The binder covers a largely nonpolar stretch of the target's surface, made of helix faces and short pieces of strand and bordered by loops that mix aromatic and charged side chains. The target is a DUF3846 domain-containing protein from Microbacterium, possibly just one domain of it.

Target sequence: MVHGIYIPAADAWDIEAREYVHLEDYQSAVDGWIEAVDLPDFGCTLFVNEDGLLRGLPYNRRATYLWWYHVPQARDRARLVGDVVAVGLAYAEIGESTNLSPNSGELLLGNTPCQVEMQGLESLERRWTPTGEQSYIDAMIGVTLLMEYAPEWTLRVVPAR

The starting design is an 89-residue minibinder: QTVTYNIYLYFLLPQLEDGKKEYLALKITFTETIDENGLDTTVTATIVVSETDDPDDPDDPDDVLETIDLNNPEDAEKLKELRERIESR

Structure prediction before any mutation:
Amino acid sequence: MVHGIYIPAADAWDIEAREYVHLEDYQSAVDGWIEAVDLPDFGCTLFVNEDGLLRGLPYNRRATYLWWYHVPQARDRARLVGDVVAVGLAYAEIGESTNLSPNSGELLLGNTPCQVEMQGLESLERRWTPTGEQSYIDAMIGVTLLMEYAPEWTLRVVPAR
Amino acid sequence: QTVTYNIYLYFLLPQLEDGKKEYLALKITFTETIDENGLDTTVTATIVVSETDDPDDPDDPDDVLETIDLNNPEDAEKLKELRERIESR
Repeated sequence: MVHGIYIPAADAWDIEAREYVHLEDYQSAVDGWIEAVDLPDFGCTLFVNEDGLLRGLPYNRRATYLWWYHVPQARDRARLVGDVVAVGLAYAEIGESTNLSPNSGELLLGNTPCQVEMQGLESLERRWTPTGEQSYIDAMIGVTLLMEYAPEWTLRVVPAR
Repeated sequence: QTVTYNIYLYFLLPQLEDGKKEYLALKITFTETIDENGLDTTVTATIVVSETDDPDDPDDPDDVLETIDLNNPEDAEKLKELRERIESR
């Protein structure tokens, strides 16, 4: 049994914690054969429908930006479609998925308030956003979008203090 | 479908003699319009630069200093100058 996160393609549906036991559970969640996308720095493997583009599955904006934020090389080269499952890094040599870390799970679930930090400005004070807690998902998308316009701005999403 | 995202950054300005704190405030707003397939994505992006003494309420009226349209190539110099202003503090 693997503790993971279900990321529906439609933004109107909540990201949810789920448990997966067999390969068929992953296939059912994505509605088909799975393809793996690794986010090593987040400690995460995303499972997606391998035929999703051909089948015209709906764009998964949240999963796509999560991928691009952690793997900038993928930006603008590919996108994720359909429902997505996030688990811990999968080990291909033993065919097993791992548990997503509690920290990564809480970030994806919106249970950890976050802020944006700018790095490399030693003389400047960076501040937590004054509008209260911002979800990891919203902050991560915003930072990923900003990288297109200001790539020299070294920004990251961190838990709020 | 259209979704809006905001990023807020605050940089403490040099203190006045009366101890009043003022901040250079950046409100960075993205509006993303996406078709259902994610193939036609349009992003508009702006930075509103202002000064405020209340960073806990970013939507209060502030003294707006400038607005930078990140989609407008003519504003690229403004973006560069903003970065330099931040770094010189």

All structures and binding outcomes here are computational predictions, and none has been measured.

At the start, the binder's first two strands lay I7, I28 and F30 against the target helix around L146, and its own helix sets L79, L82 and R83 against target W153. Each round makes replacements in the working design, the best binder so far, and is compared with it.

Round 1 is F30H+I86K. Binder F30 packs against target L145, L146 and Y149, while I86, on the binder's helix, only grazes target L121 and L124. The pair is predicted to be harmful and is dropped. H30 keeps only L145, K86 finds no steady partner, and the binder shifts, losing the backbone hydrogen bond from its V43 to target Y149. Both replacements put polar groups near greasy surface, a plausible cause, though their shares cannot be separated.

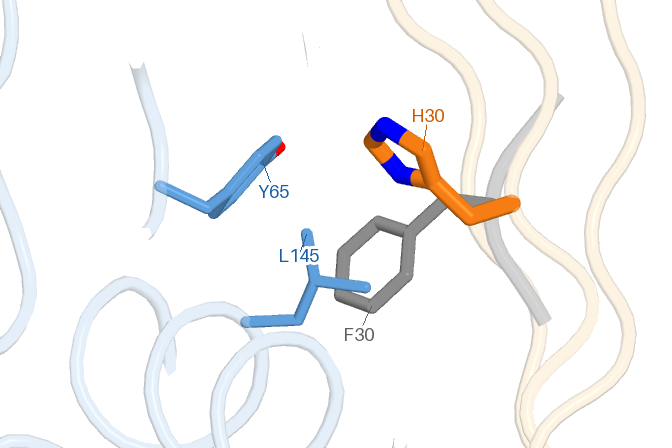
F30H with target Y65 and L145, the old binder laid onto the new pose; in the close-ups the old side chain is gray, the new one orange and target residues blue. Here and below, any dashes link polar atoms that lie close in one sampled model; the text follows the consensus of the predictions, so the two can differ.

Round 2 tries Y23Q+R89L. Y23, on the second strand, has no steady target contact, and the terminal R89 just brushes target L124. The modelled interaction is essentially unchanged, so neither is kept. Q23 stays out of contact and L89 merely skims target R127, suggesting that little depends on either side chain.

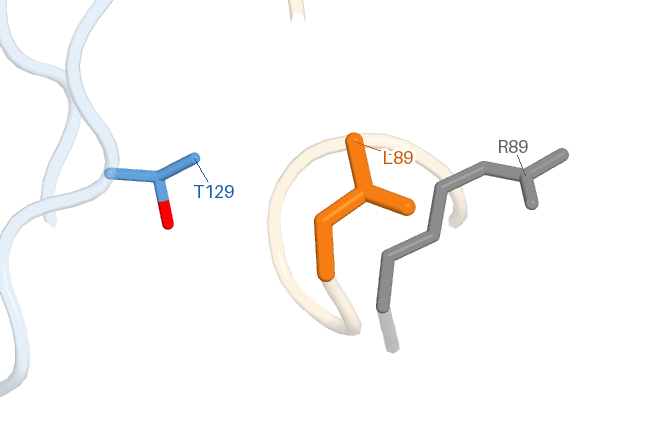
R89L near target T129, with the old binder overlaid on the new pose.

Round 3 brings L12I+V43H. L12 hardly reaches target E125, while V43, on the third strand, packs on target L145 and Y149 and bonds to Y149 through its backbone. The variant comes out level in the prediction and is set aside. I12 has no lasting contact. H43 retains the valine's contacts and adds hydrogen bonds to target Y65 and E148. These may only repay the cost of taking polar groups out of water.

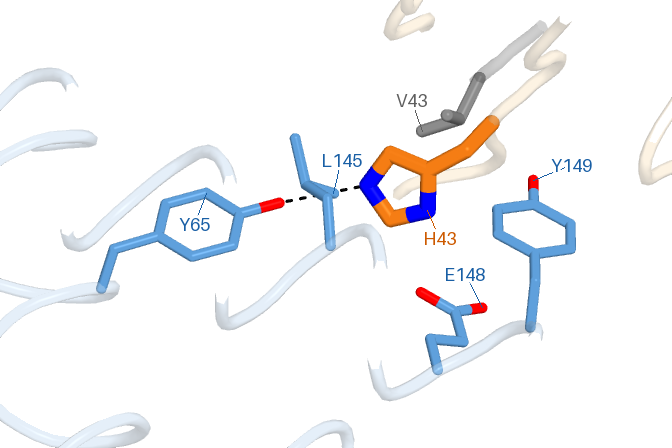
V43H among target Y65, L145, E148 and Y149.

Round 4 takes I86L alone, at the helix position that grazes target L121 and L124. It is predicted to be harmless but no help, and isoleucine stays. L86 packs on target M118 instead, so the two similarly sized hydrophobic side chains seem to serve equally well.

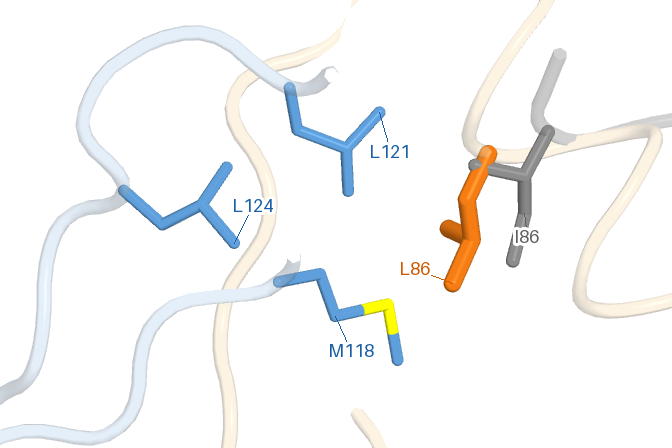
I86L with target M118, L121 and L124.

Round 5 combines N6G+R83T. N6, in the first strand, makes a backbone hydrogen bond to target Q134. R83 packs on target W153 and hydrogen-bonds to the backbone of E152. This variant is expected to be a stronger binder and becomes the working design. G6 keeps the backbone bond, and T83 hydrogen-bonds to W153. Binder L9 and F11 gain packing on target T131 and T129, although V43 loses its backbone bond. Shorter side chains may let the strand and helix settle against the target, but neither replacement can be credited alone.

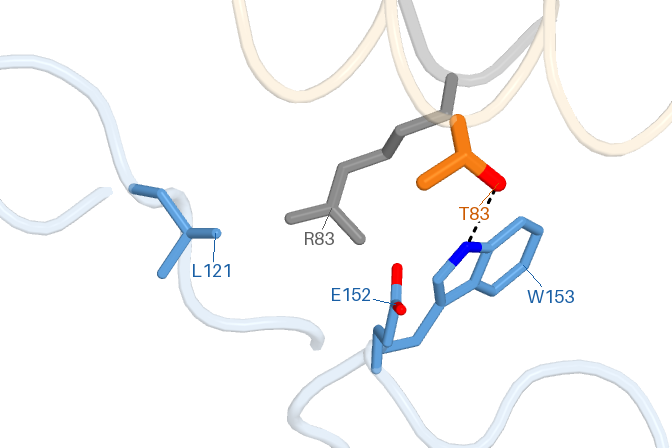
R83T beside target L121, E152 and W153.

Round 6 tests L82Y, where the leucine packs on target W153. The modelled interaction gets weaker, and L82 is retained. Y82 makes no steady target contact, and the first strand suffers too: binder I7 loses target V143 and L146, and L9 loses T131. The larger, rigid ring probably cannot fit where leucine does and disturbs the surrounding packing.

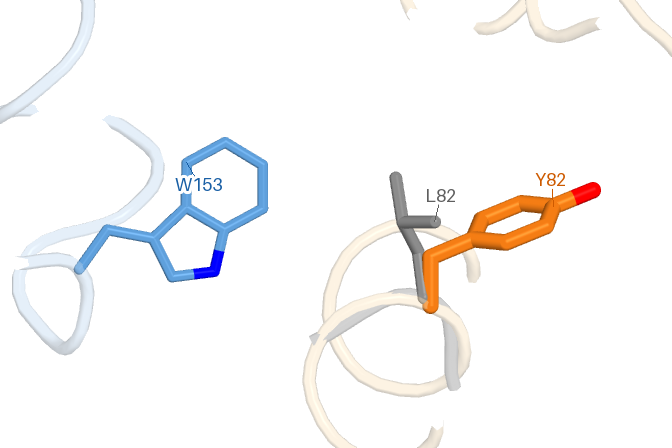
L82Y next to target W153.

Round 7 is I34W, at a second-strand position that in the working design only lightly touches target R61. The result is comparable by the score and is not carried forward. W34 packs on target Y59 and R79, but binder Y5 loses its hydrogen bond to R61 and I7 loses L146. The gains and losses may cancel.

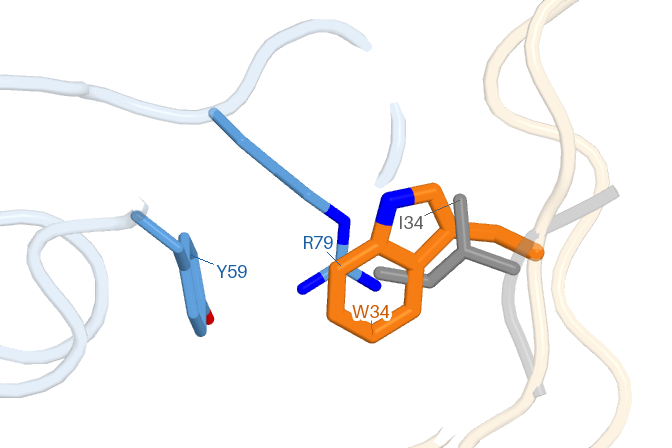
I34W with target Y59 and R79, the old binder superposed on the new pose.

Round 8 makes R89K. The arginine now has a backbone hydrogen bond to target R127. Predicted binding stays about where it was, so R89 remains. K89 has no steady contact, and the pose moves, restoring the binder's V43 backbone bond while L9 and F11 lose target T131 and T129. Those contacts appear to be exchangeable at little cost.

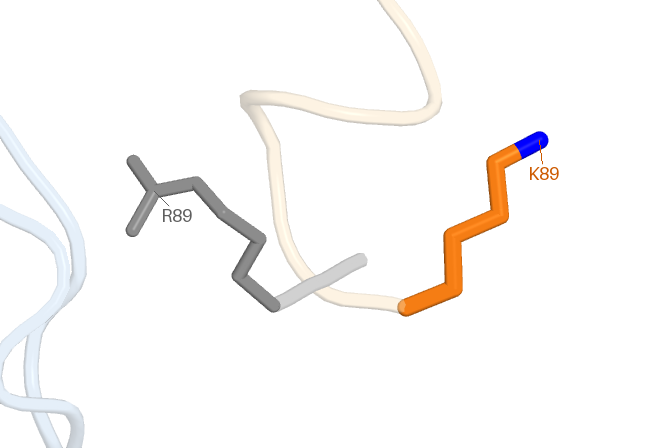
R89K, with the old binder laid onto the new pose and no target residue near enough to draw.

Round 9 pairs L9A+L82K. L9 sits on target V116, M118 and T131, and L82 on target W153. The variant comes out far behind in the prediction and is discarded. Neither A9 nor K82 holds a target contact. The binder shifts, its G6 loses the bond to target Q134, and its L26 comes off W153. Alanine is presumably too short to cover the nonpolar patch, and lysine brings charge where leucine packed against a ring. How the damage divides between them is unknown.

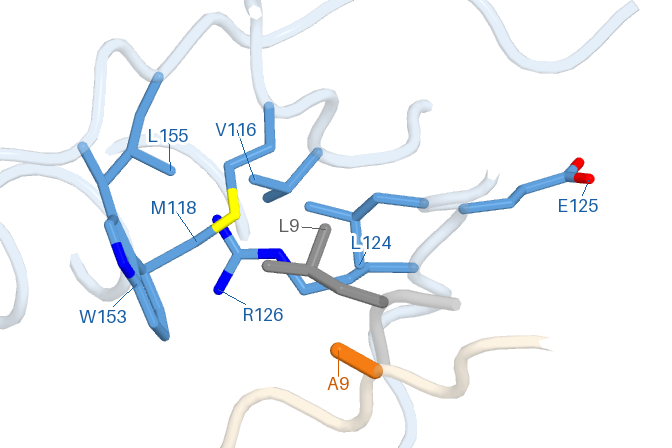
L9A with target V116, M118, L124, E125, R126, W153 and L155.

Round 10 tries G6K, where glycine bonds through its backbone to target Q134. The replacement is predicted to be neutral, and glycine stays. K6 makes the same bond, which needs no particular side chain, while binder L9, F11 and I86 lose packing on target T131, T129 and M118. Since a long residue does about as well, the smallness of glycine is a doubtful explanation for round 5.

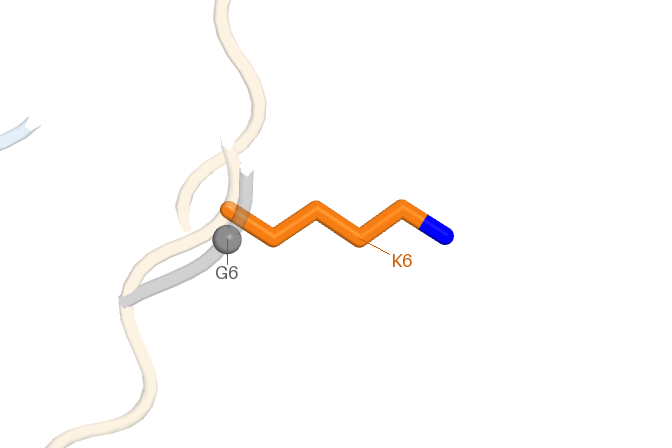
G6K, with no target residue close enough to be shown.

Round 11 is G6E+Y10P. G6 has its bond to target Q134, and Y10, further along the strand, packs on target P130. The variant is neither superior nor inferior by the score and is left behind. E6 scarcely touches Q134, P10 has no steady contact, and binder T83 gains packing on target E152. Proline usually disrupts a strand, and the contacts do not explain why the losses cost so little.

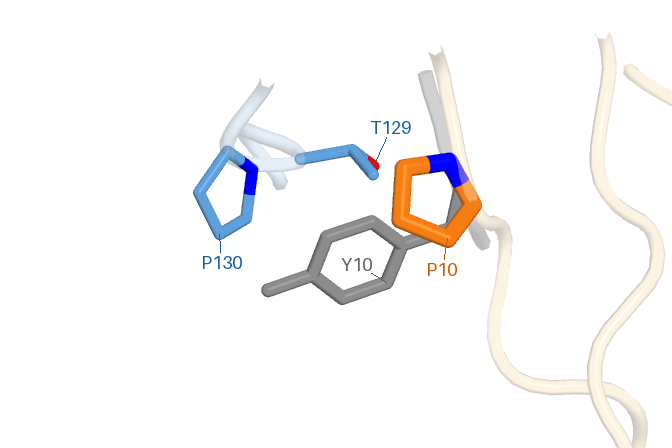
Y10P beside target T129 and P130.

Round 12 makes D40P in the loop between the second and third strands, where the aspartate has no steady target contact. The modelled interaction gets stronger, and this becomes the working design. P40 packs on target Y59 and R61, and nearby binder N37 gains a backbone-to-backbone hydrogen bond with Y59. Binder E32 and Y8 add packing on target L145 and T131, while L9 and F11 give up T131 and T129. Proline's ring offers a nonpolar face to the tyrosine and restricts the backbone, which likely holds the loop in a shape that fits.

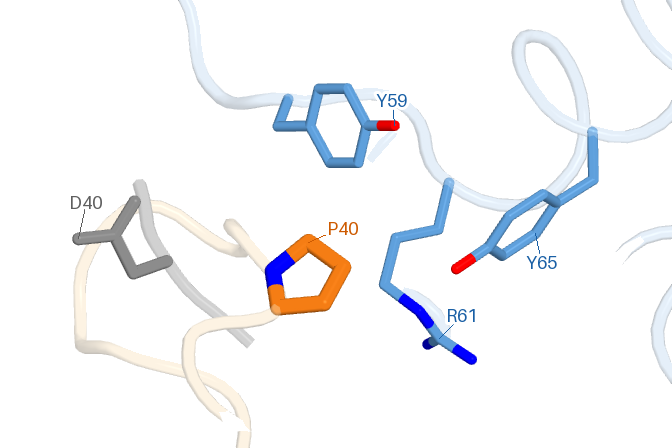
D40P with target Y59, R61 and Y65.

Round 13 tests L16F+I86L. L16 lies in a loop without steady target contact, and I86 now packs on target M118 and W153. Expected binding hardly moves, so the pair is not adopted. F16 also makes no contact, and L86 keeps both partners, though binder L9 loses M118. The extra ring apparently has no target surface to use.

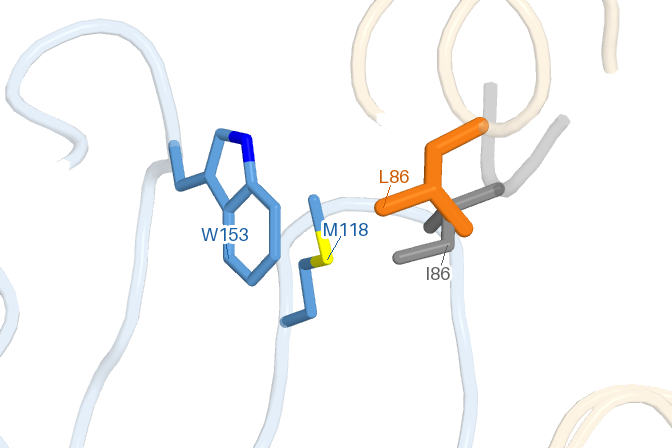
I86L between target M118 and W153.

Round 14 is L70A, at a loop leucine that packs on target Y149. The variant is expected to be a weaker binder, and L70 stays. A70 still touches Y149, and binder F30, V43 and N71 even gain contacts, while P40 loses target R61. A methyl group covers much less of a ring than leucine does, so a contact that survives may still be a poorer one.

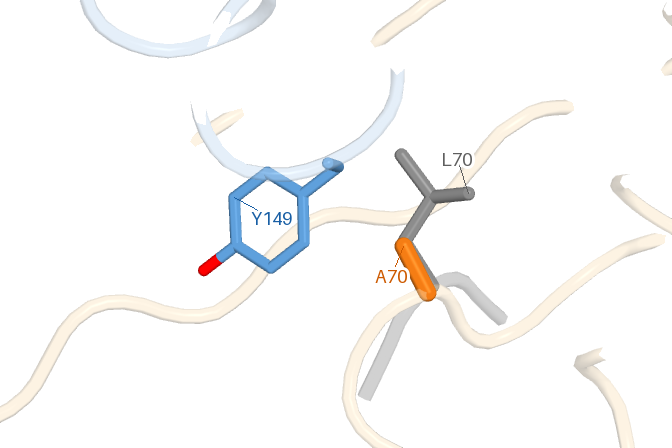
L70A against target Y149.

Round 15 joins L39E+I86L. Loop residue L39 rests on target Y59, and I86 on target M118 and W153. The prediction is a tie, leaving the working design as it is. Both new residues keep those partners, with glutamate probably using its nonpolar stem. Binder Y8, Y10 and E87 lose packing on target T131, T129 and L121 without evident cost.

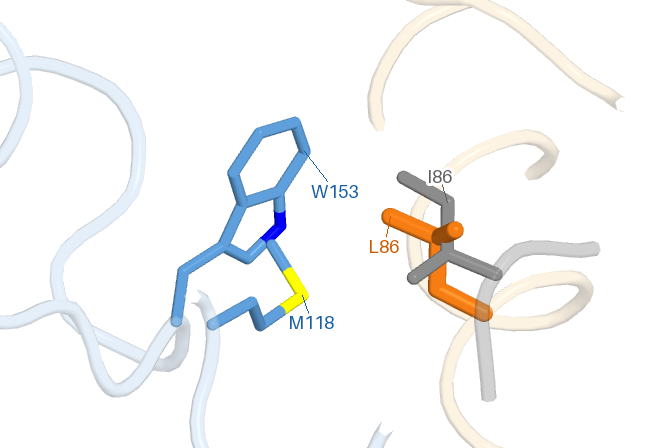
I86L with target M118 and W153.

Round 16 takes L39E by itself, again replacing the leucine on target Y59. It makes no real difference by the score and is not kept. E39 packs on Y59 and this time forms a salt bridge with target R79, while binder Y8, L9 and E87 each lose some packing. A salt bridge at the rim competes with water, which may be why it brings no net gain.

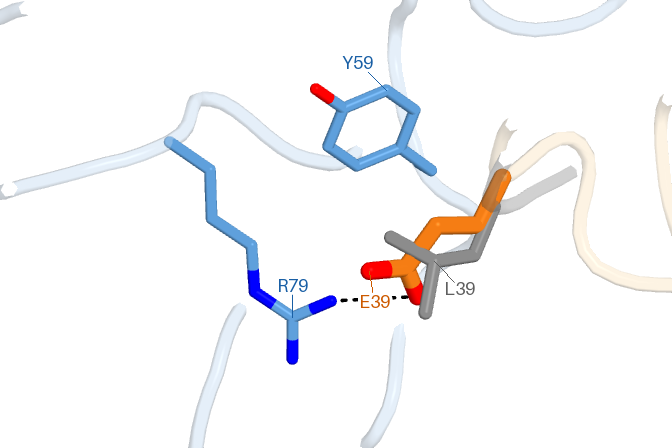
L39E near target Y59 and R79.

Round 17 is Q1G+I86L. Q1 has no steady target contact, and I86 packs on target M118 and W153. The modelled interaction holds steady, and neither replacement is adopted. G1 stays clear of the target and L86 keeps the same partners, consistent with the two isomers being interchangeable here.

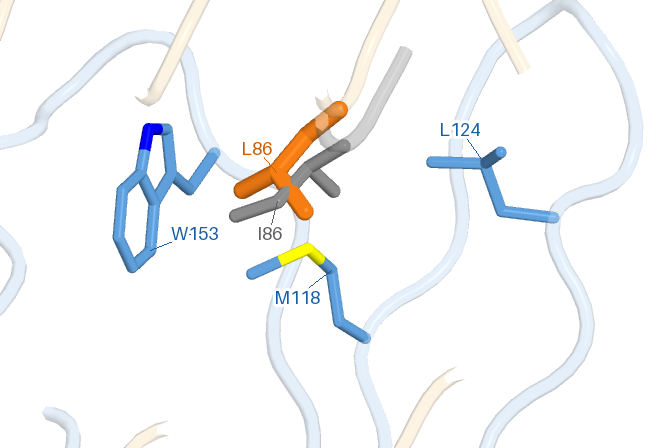
I86L among target M118, L124 and W153.

The best design overall is the one from round 12, carrying N6G+D40P+R83T. It comes out far ahead of the start in the prediction, and its interface is modelled with confidence.

Final sequence: QTVTYGIYLYFLLPQLEDGKKEYLALKITFTETIDENGLPTTVTATIVVSETDDPDDPDDPDDVLETIDLNNPEDAEKLKELTERIESR

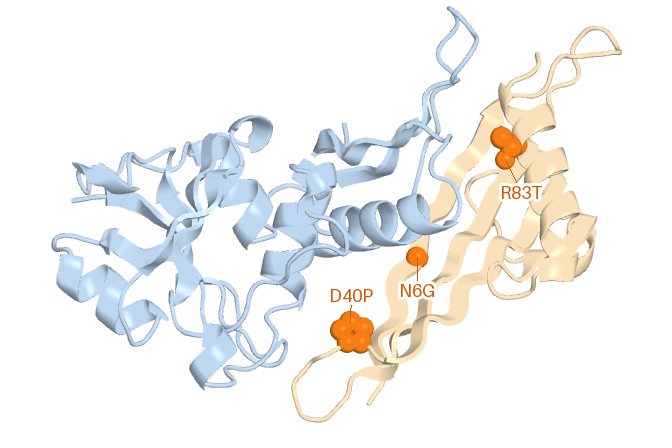
The whole final complex, with the target pale blue, the binder pale orange and side chains that differ from the start as orange spheres.

The predictions favor a binder that keeps this target's nonpolar surface covered with well-fitted hydrophobic side chains. Binder I7, I28 and F30 cover the target helix around L146, and leucine at 70 does better than alanine against target Y149. Binder L9 and F11 cover the region of target M118. Target W153 is met by binder L26, L82, a threonine at 83, and isoleucine or leucine at 86. At the other edge, proline at binder 40 is favored against target Y59 and R61, alongside polar contacts from binder Y5 and E32 to R61.

The predictions disfavor tyrosine at binder 82 and alanine at 70, and also F30H+I86K and especially L9A+L82K, each judged only as a pair. Binder positions 6, 34, 39, 43 and the chain ends tolerate the replacements tried, but extra bulk, hydrogen bonds or a salt bridge at such positions bring no predicted gain.